# Editing a minibinder against a DUF6968 domain-containing protein

Target, a DUF6968 domain-containing protein from Alphaproteobacteria: MGTLCVERDIYCRRAGAWAKGNISVYQPFQDLKFDEKGDTWRCDISIEWQDFSCRKNHYGSNGYQALELALRLVPSLIAATDDFHKRNLALYSGDVILDSASLREFFHARLIGDV

Starting binder, 78 residues: GKLKIINAKINGKIEANIHVVEEDGVYNAHVIVDDAVTIIEVPEPLEGLTDDETFEEVVKIAEEVAKELAEQVEKERQ

Modelled complex:
Amino acid sequence: MGTLCVERDIYCRRAGAWAKGNISVYQPFQDLKFDEKGDTWRCDISIEWQDFSCRKNHYGSNGYQALELALRLVPSLIAATDDFHKRNLALYSGDVILDSASLREFFHARLIGDV
Amino acid sequence: GKLKIINAKINGKIEANIHVVEEDGVYNAHVIVDDAVTIIEVPEPLEGLTDDETFEEVVKIAEEVAKELAEQVEKERQ
Repeated sequence: MGTLCVERDIYCRRAGAWAKGNISVYQPFQDLKFDEKGDTWRCDISIEWQDFSCRKNHYGSNGYQALELALRLVPSLIAATDDFHKRNLALYSGDVILDSASLREFFHARLIGDV
Repeated sequence: GKLKIINAKINGKIEANIHVVEEDGVYNAHVIVDDAVTIIEVPEPLEGLTDDETFEEVVKIAEEVAKELAEQVEKERQ
């Protein structure tokens, strides 16, 4: 939410054509909604391609933790999509198809139930 | 809304983080143990439980999942 921190491309295939999507992680901020303790940080994530959109967040005890843990969610969020399971996702246009192995290699993901 | 953050080291060496959030009657838990992740969504209060009871039950479920993930992480490290 708000200010972009980091982003990267992801590609999705539709009707034989690859189009560029985006993975965005936003700067952590102190979420006043849970302000009673004064130590609640939130990091937002947006993942988008053609007709897919996913928005998630993660809370941490400080901005560093919120960011680090939000980044760990990203590969899990990708792996949960139909496009991932149908081999319609790639890191580059038509290259390095995302599957369990490439997620582990490029995102350092540990996907539970991934056997 | 309600929020609980749990930071722990399982067996003294495996870092675990859990967040449980309730917003508008929907309960979400993110369980992160080392680099293993599980996301749990409970879209409404559990049958026979109040909102607060549901929240605490989701916390308990998340803690149990964290122990299971830690076991899997240790297995892979060997």

The site combined a target strand carrying H58, Y59 and G60, neighbouring loops bearing K33, F34, T40 and S61, and a helical face running from Q65 to L77. The starting binder laid four strands across this surface, while a loop and its helix reached toward target R110 and I112.

All structures and binding outcomes here were computed, not measured. Each variant was made from, and compared with, the best design so far, called the parent. Edits always refer to the binder.

## 1. L3→V + D34→E

This variant's engagement with the target likely intensified, and it became the parent. On the first strand, valine kept leucine's packing against target F34 and Y59 but gave up T40. In the loop, E34 retained the backbone hydrogen bond to target R72 without aspartate's salt bridge to R110. Binder H19 and I32 gained packing on target Y59 and R72, respectively, so the sheet may have settled more closely, though neither edit was isolated.

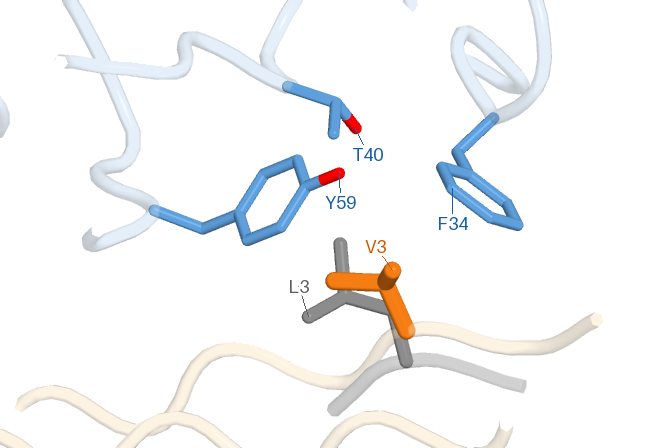
L3→V beside target F34, T40 and Y59, with the old side chain gray, the new one orange and target residues blue. Each close-up shows one of several predicted models, with close polar atoms joined by dashes; the discussion ignores those that don't recur across predictions.

## 2. V3→L + I32→Y

These edits were expected to weaken the complex greatly. Leucine regained target T40, and tyrosine on the third strand added hydrogen bonds to target H58 and the L69 backbone. However, binder I5 and H19 lost their packing on target Y59, and N17 left L69. The larger side chains may have made their own contacts at their neighbours' expense.

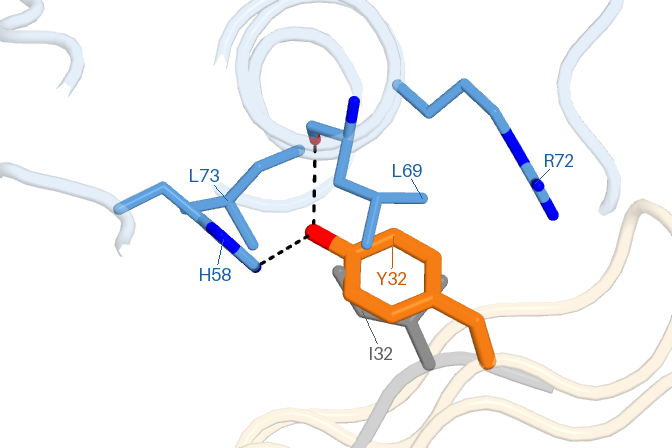
I32→Y among target H58, L69, R72 and L73.

## 3. G1→M + H30→Q

This variant was predicted to be a weaker binder than the parent. Methionine packed against target F34, which the terminal glycine had only grazed. On the third strand, Q30 preserved histidine's packing and its hydrogen bond to the target N57 backbone, but dropped the one to H58. That loss plausibly mattered, although M1 may have contributed.

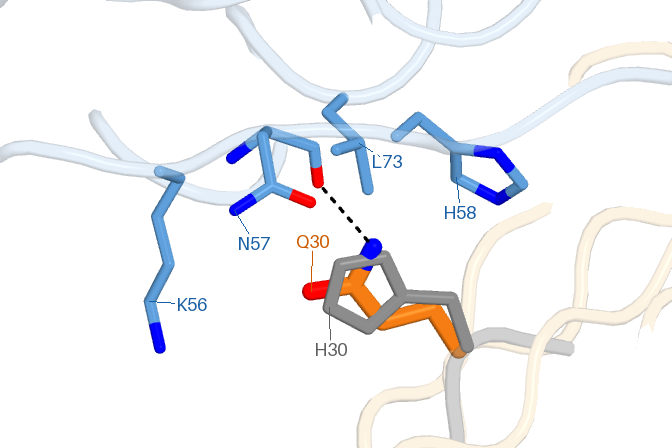
H30→Q beside target K56, N57, H58 and L73.

## 4. I5→L + D35→N

Predicted affinity fell after these edits. On the first strand, L5 still lay against target Y59 and G60 and also reached S61. The neutral N35 traded aspartate's packing and salt bridge with target R110 for hydrogen bonds to the backbone at H108 and R110. Either the lost charge pair or the loss of isoleucine's strand-favouring β-branch could have been responsible.

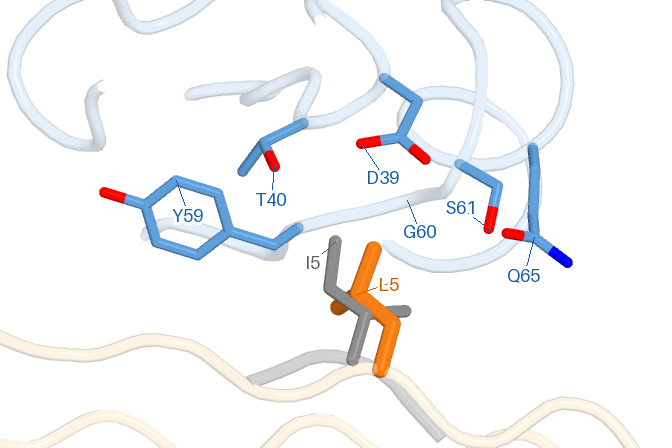
I5→L near target Y59, G60 and S61.

## 5. N17→W + I32→F

Engagement with the target likely faded sharply, and no reliable binding pose emerged. In the parent, N17 on the second strand and I32 on the third both rested on target L69. Two large rings probably crowded that patch, but there were no dependable contacts to confirm it.

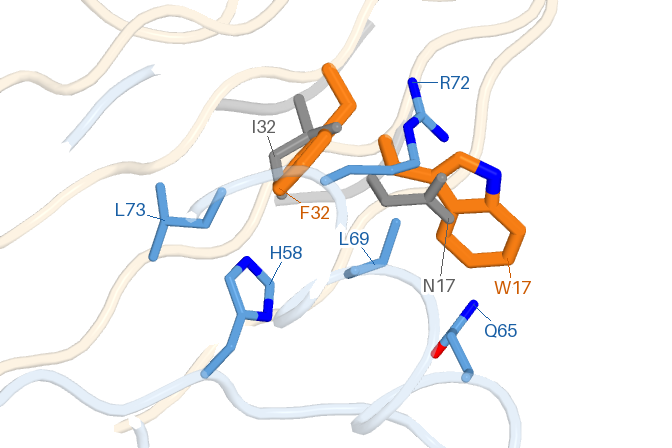
N17→W + I32→F around target H58, L69 and R72.

## 6. H19→A + V21→A

This pair was expected to strengthen the complex, and the variant became the parent. Both second-strand alanines still packed on target Y59. Gone were histidine's contact with target H58, its hydrogen bond to the Y59 backbone, and binder I32's packing on R72. The lost contacts did not explain the gain; perhaps methyl groups simply fitted better against the tyrosine. The two edits' contributions were not separated.

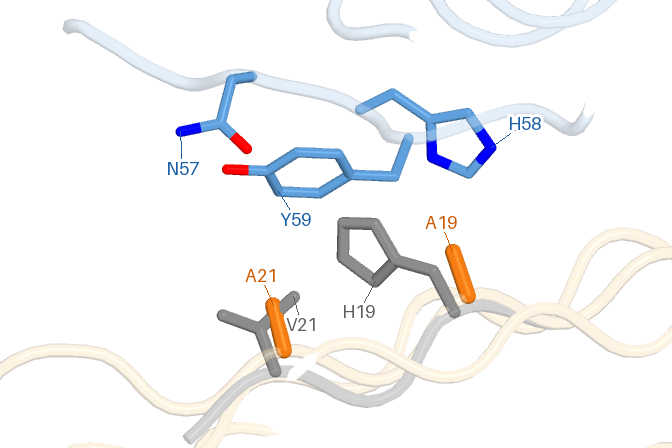
H19→A + V21→A facing target N57, H58 and Y59.

## 7. E34→T + R77→Y

The model made this a weaker binder than the parent. T34 kept the loop's hydrogen bond to target R72, which needed only the binder's backbone. On the helix, Y77 packed against target R110, where arginine had made no lasting contact. The contacts left the decline unexplained, though removing an acid near target arginines may have cost some attraction.

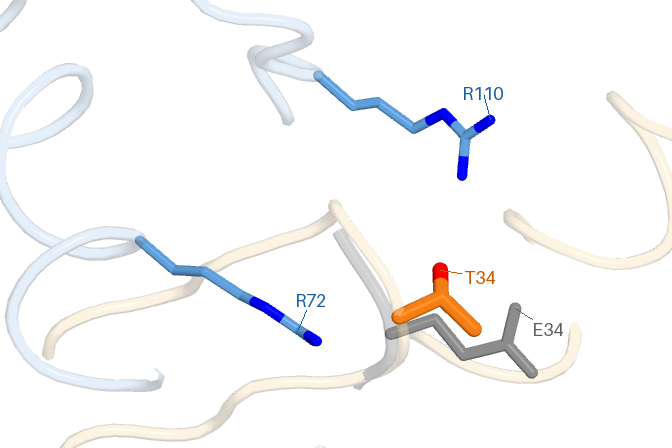
E34→T near target R72 and R110.

## 8. I5→P + I32→V

Predicted affinity dropped steeply, with no credible pose for the complex. Binder I5 had covered target Y59 and G60, and I32 had covered L69 and L73. Proline lacks a backbone NH and tends to disrupt strands, making it the likelier culprit, but the shorter valine may also have left a gap against the target helix.

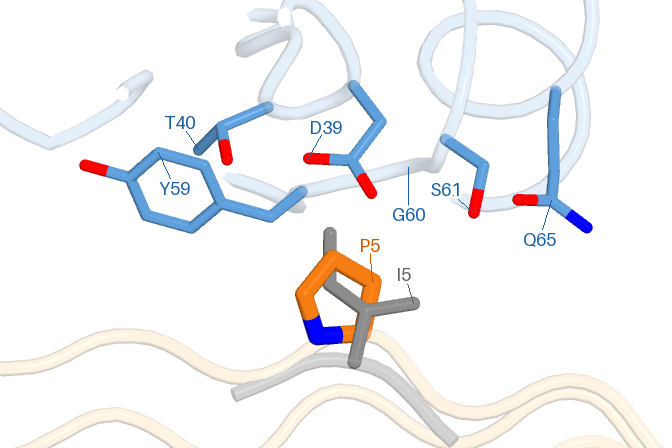
I5→P near target Y59, G60 and S61.

## 9. V3→L + A19→H

With these reversions, engagement likely weakened a great deal. H19 recovered its contact with target H58 and its hydrogen bond to the Y59 backbone, and binder E23 formed a salt bridge with target K33. Yet position 3 lost target T40, which valine touched in this parent, and binder A21 came off Y59. Extra bulk around the tyrosine seemed to outweigh the polar gains.

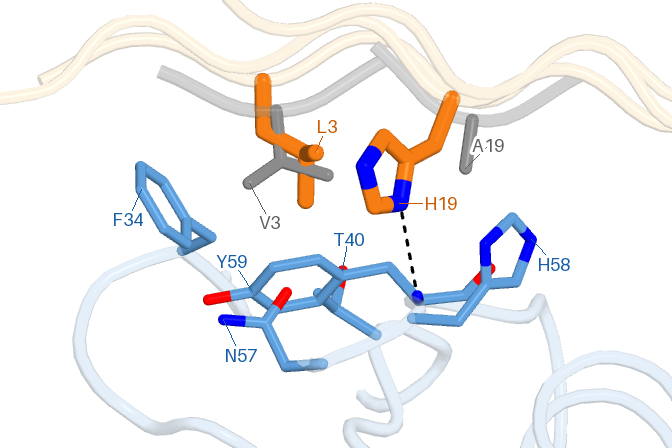
V3→L + A19→H around target F34, T40, H58 and Y59.

## 10. E23→I + R77→H

These edits were expected to loosen the complex. E23, on the second strand, had lain at the fringe of target K33, R42 and Y59; isoleucine only brushed F34 and Y59. Neither residue at 77 held a consistent target contact. No firm interaction was lost, so weaker attraction to the target's basic side chains was only a possible explanation.

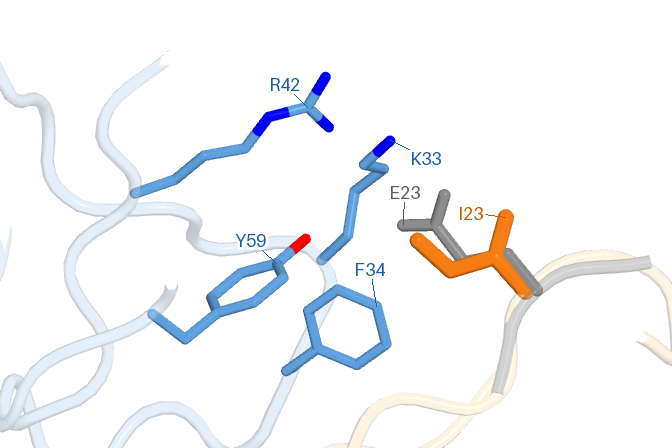
E23→I near target K33, F34, R42 and Y59.

## 11. V3→Y + N17→R

This variant was predicted to bind far more weakly than the parent and could not be placed with confidence. Valine had fitted among target F34, T40 and Y59, where tyrosine may have been too large. Arginine replaced the compact asparagine on target L69, introducing length and charge at a hydrophobic contact. Either could have disturbed the fit.

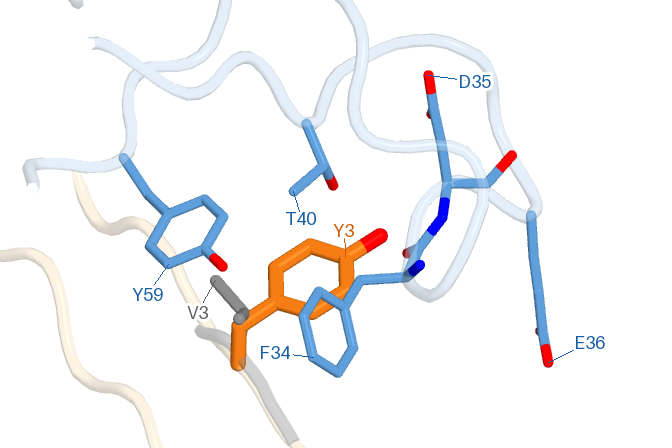
V3→Y near target F34, T40 and Y59, with the variant laid onto the parent's pose.

## 12. N7→Y + V37→S

Computed affinity was much reduced. On the first strand, N7 had hydrogen-bonded to target S61 and Q65, whereas tyrosine found no stable partner. On the fourth, serine replaced valine's packing on target R72 and S76 with hydrogen bonds to S76. New bonds from binder N17 to target Q65 and from binder H30 to the target N57 backbone apparently could not compensate.

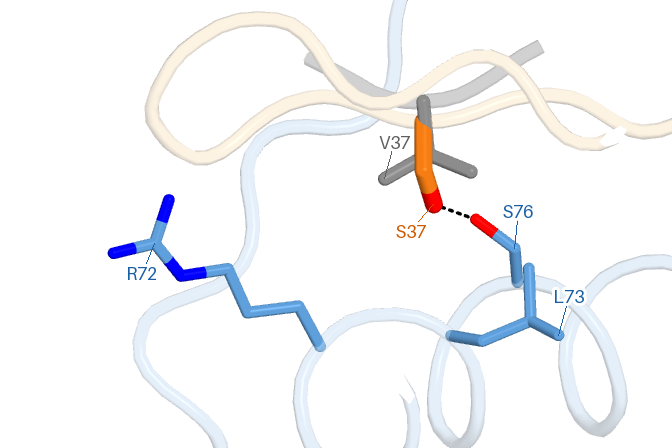
V37→S beside target R72, L73 and S76.

## 13. H30→F + D35→H

Engagement likely fell away sharply, leaving no trustworthy pose. H30 had packed on target H58 and L73 while hydrogen-bonding to H58, a bond that phenylalanine's ring cannot supply. D35 had only skimmed target R72 and H108 in this parent. Together with H30→Q, the result suggested a need for histidine at 30, although both tests carried a second edit.

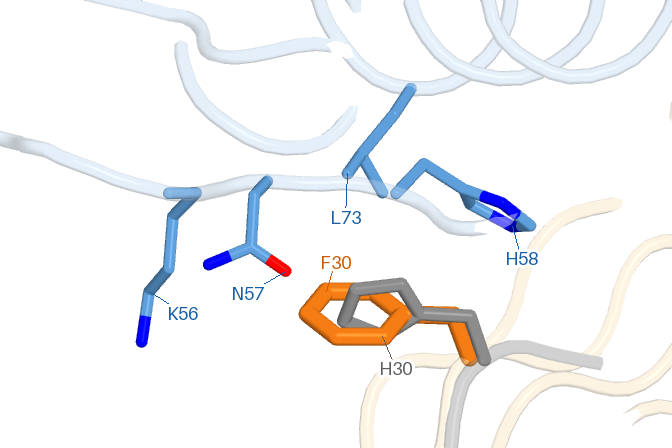
H30→F beside target K56, N57, H58 and L73.

## 14. G1→M + N7→Q

This combination was expected to weaken the complex. M1 again packed on target F34. Glutamine, a methylene longer than asparagine, kept the hydrogen bond to target Q65 but missed S61, while binder N17 also bonded to Q65. Asparagine's length may have suited bridging both partners, though the methionine again complicated the comparison.

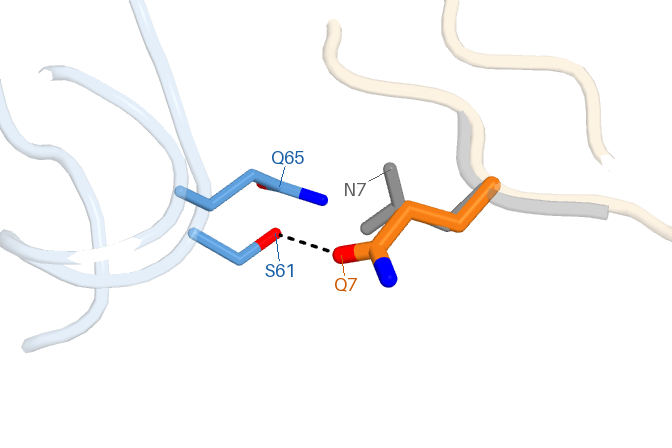
N7→Q beside target S61 and Q65.

## 15. A19→K + N28→S

The prediction was for a far weaker binder than the parent, with no well-defined pose. Lysine put a long, charged side chain where alanine had sat against target Y59. Since N28, on the third strand, had made only glancing contact with target K56, I suspected the lysine more.

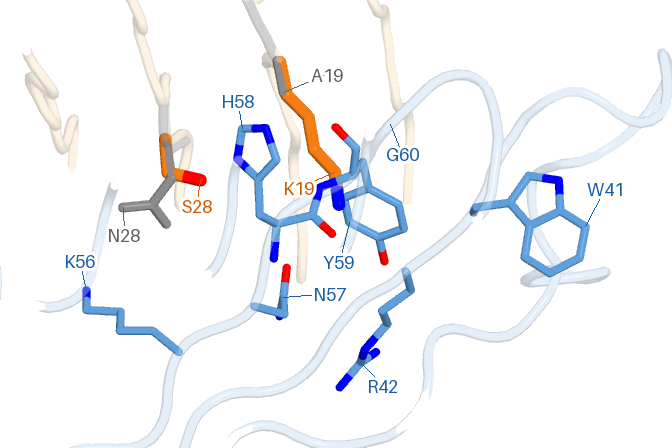
A19→K + N28→S near target K56, H58 and Y59, with the variant laid onto the parent's pose.

## 16. K2→M + N17→W

Predicted affinity collapsed, and again no convincing pose was found. Binder K2 had scarcely reached target F34, whereas N17 had packed directly on L69. Tryptophan at 17 had now accompanied this outcome with different partner edits, which pointed to insufficient room against the target helix.

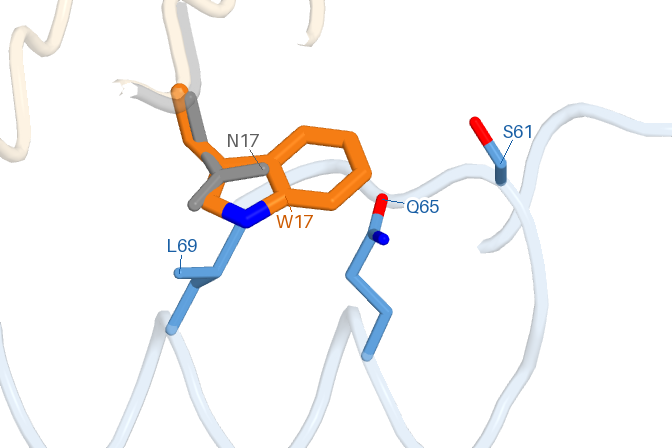
N17→W near target S61, Q65 and L69.

## 17. G1→I + A19→M

This variant's engagement likely diminished. I1 packed on target F34, and M19 reached H58 as well as Y59, so the added contacts did not explain the decline. Like histidine and lysine, methionine may have taken up too much room at 19, although the edit at position 1 could also have been costly.

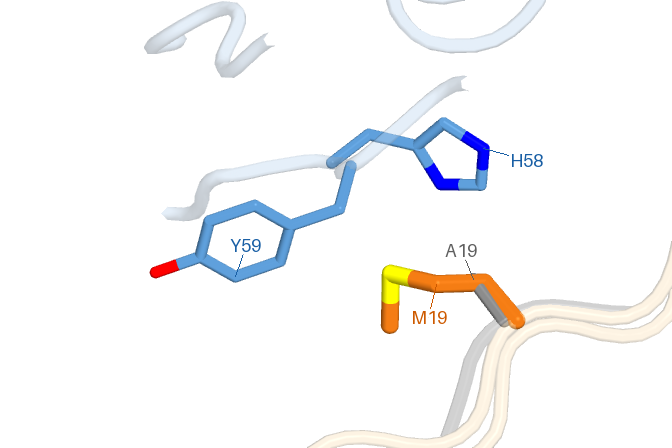
A19→M beside target H58 and Y59.

## What the target wants from a binder

The best design was variant 6, carrying L3→V + D34→E + H19→A + V21→A. It had a confidently modelled interface and was predicted to bind far better than the starting binder.

Final sequence: GKVKIINAKINGKIEANIAVAEEDGVYNAHVIVEDAVTIIEVPEPLEGLTDDETFEEVVKIAEEVAKELAEQVEKERQ

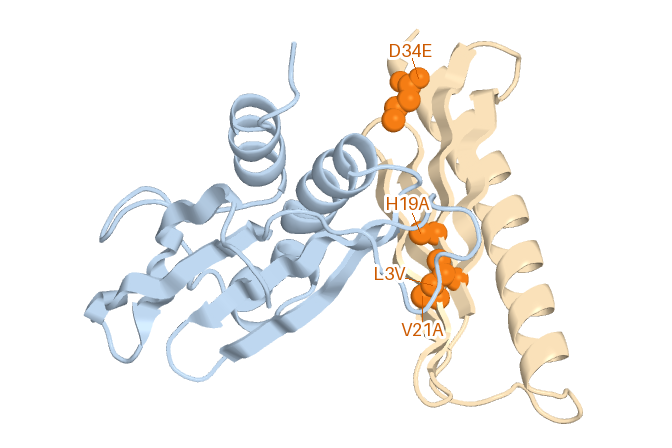
The final complex, with the target pale blue, the binder pale orange and side chains that differ from the start as orange spheres.

The predictions favored compact hydrophobic side chains around target Y59: binder V3, I5, A19 and A21. Against the target helix, they favored I32 and I39 over the leucine patch formed by L69, L73 and L77, V37 on R72 and S76, and the small N17 on L69. The polar anchors were binder N7, bridging target S61 and Q65; H30, bonded to target H58; and the backbone of E34, bonded to target R72.

Because edits came in pairs, these preferences remained inferences. The predictions argued against bulky replacements at binder positions 3, 17, 19 and 32, proline in the first strand, and replacing N7 or H30. Variants that added peripheral packing from positions 1 or 77 showed no benefit. A close fit of the sheet appeared to matter more than extra contacts.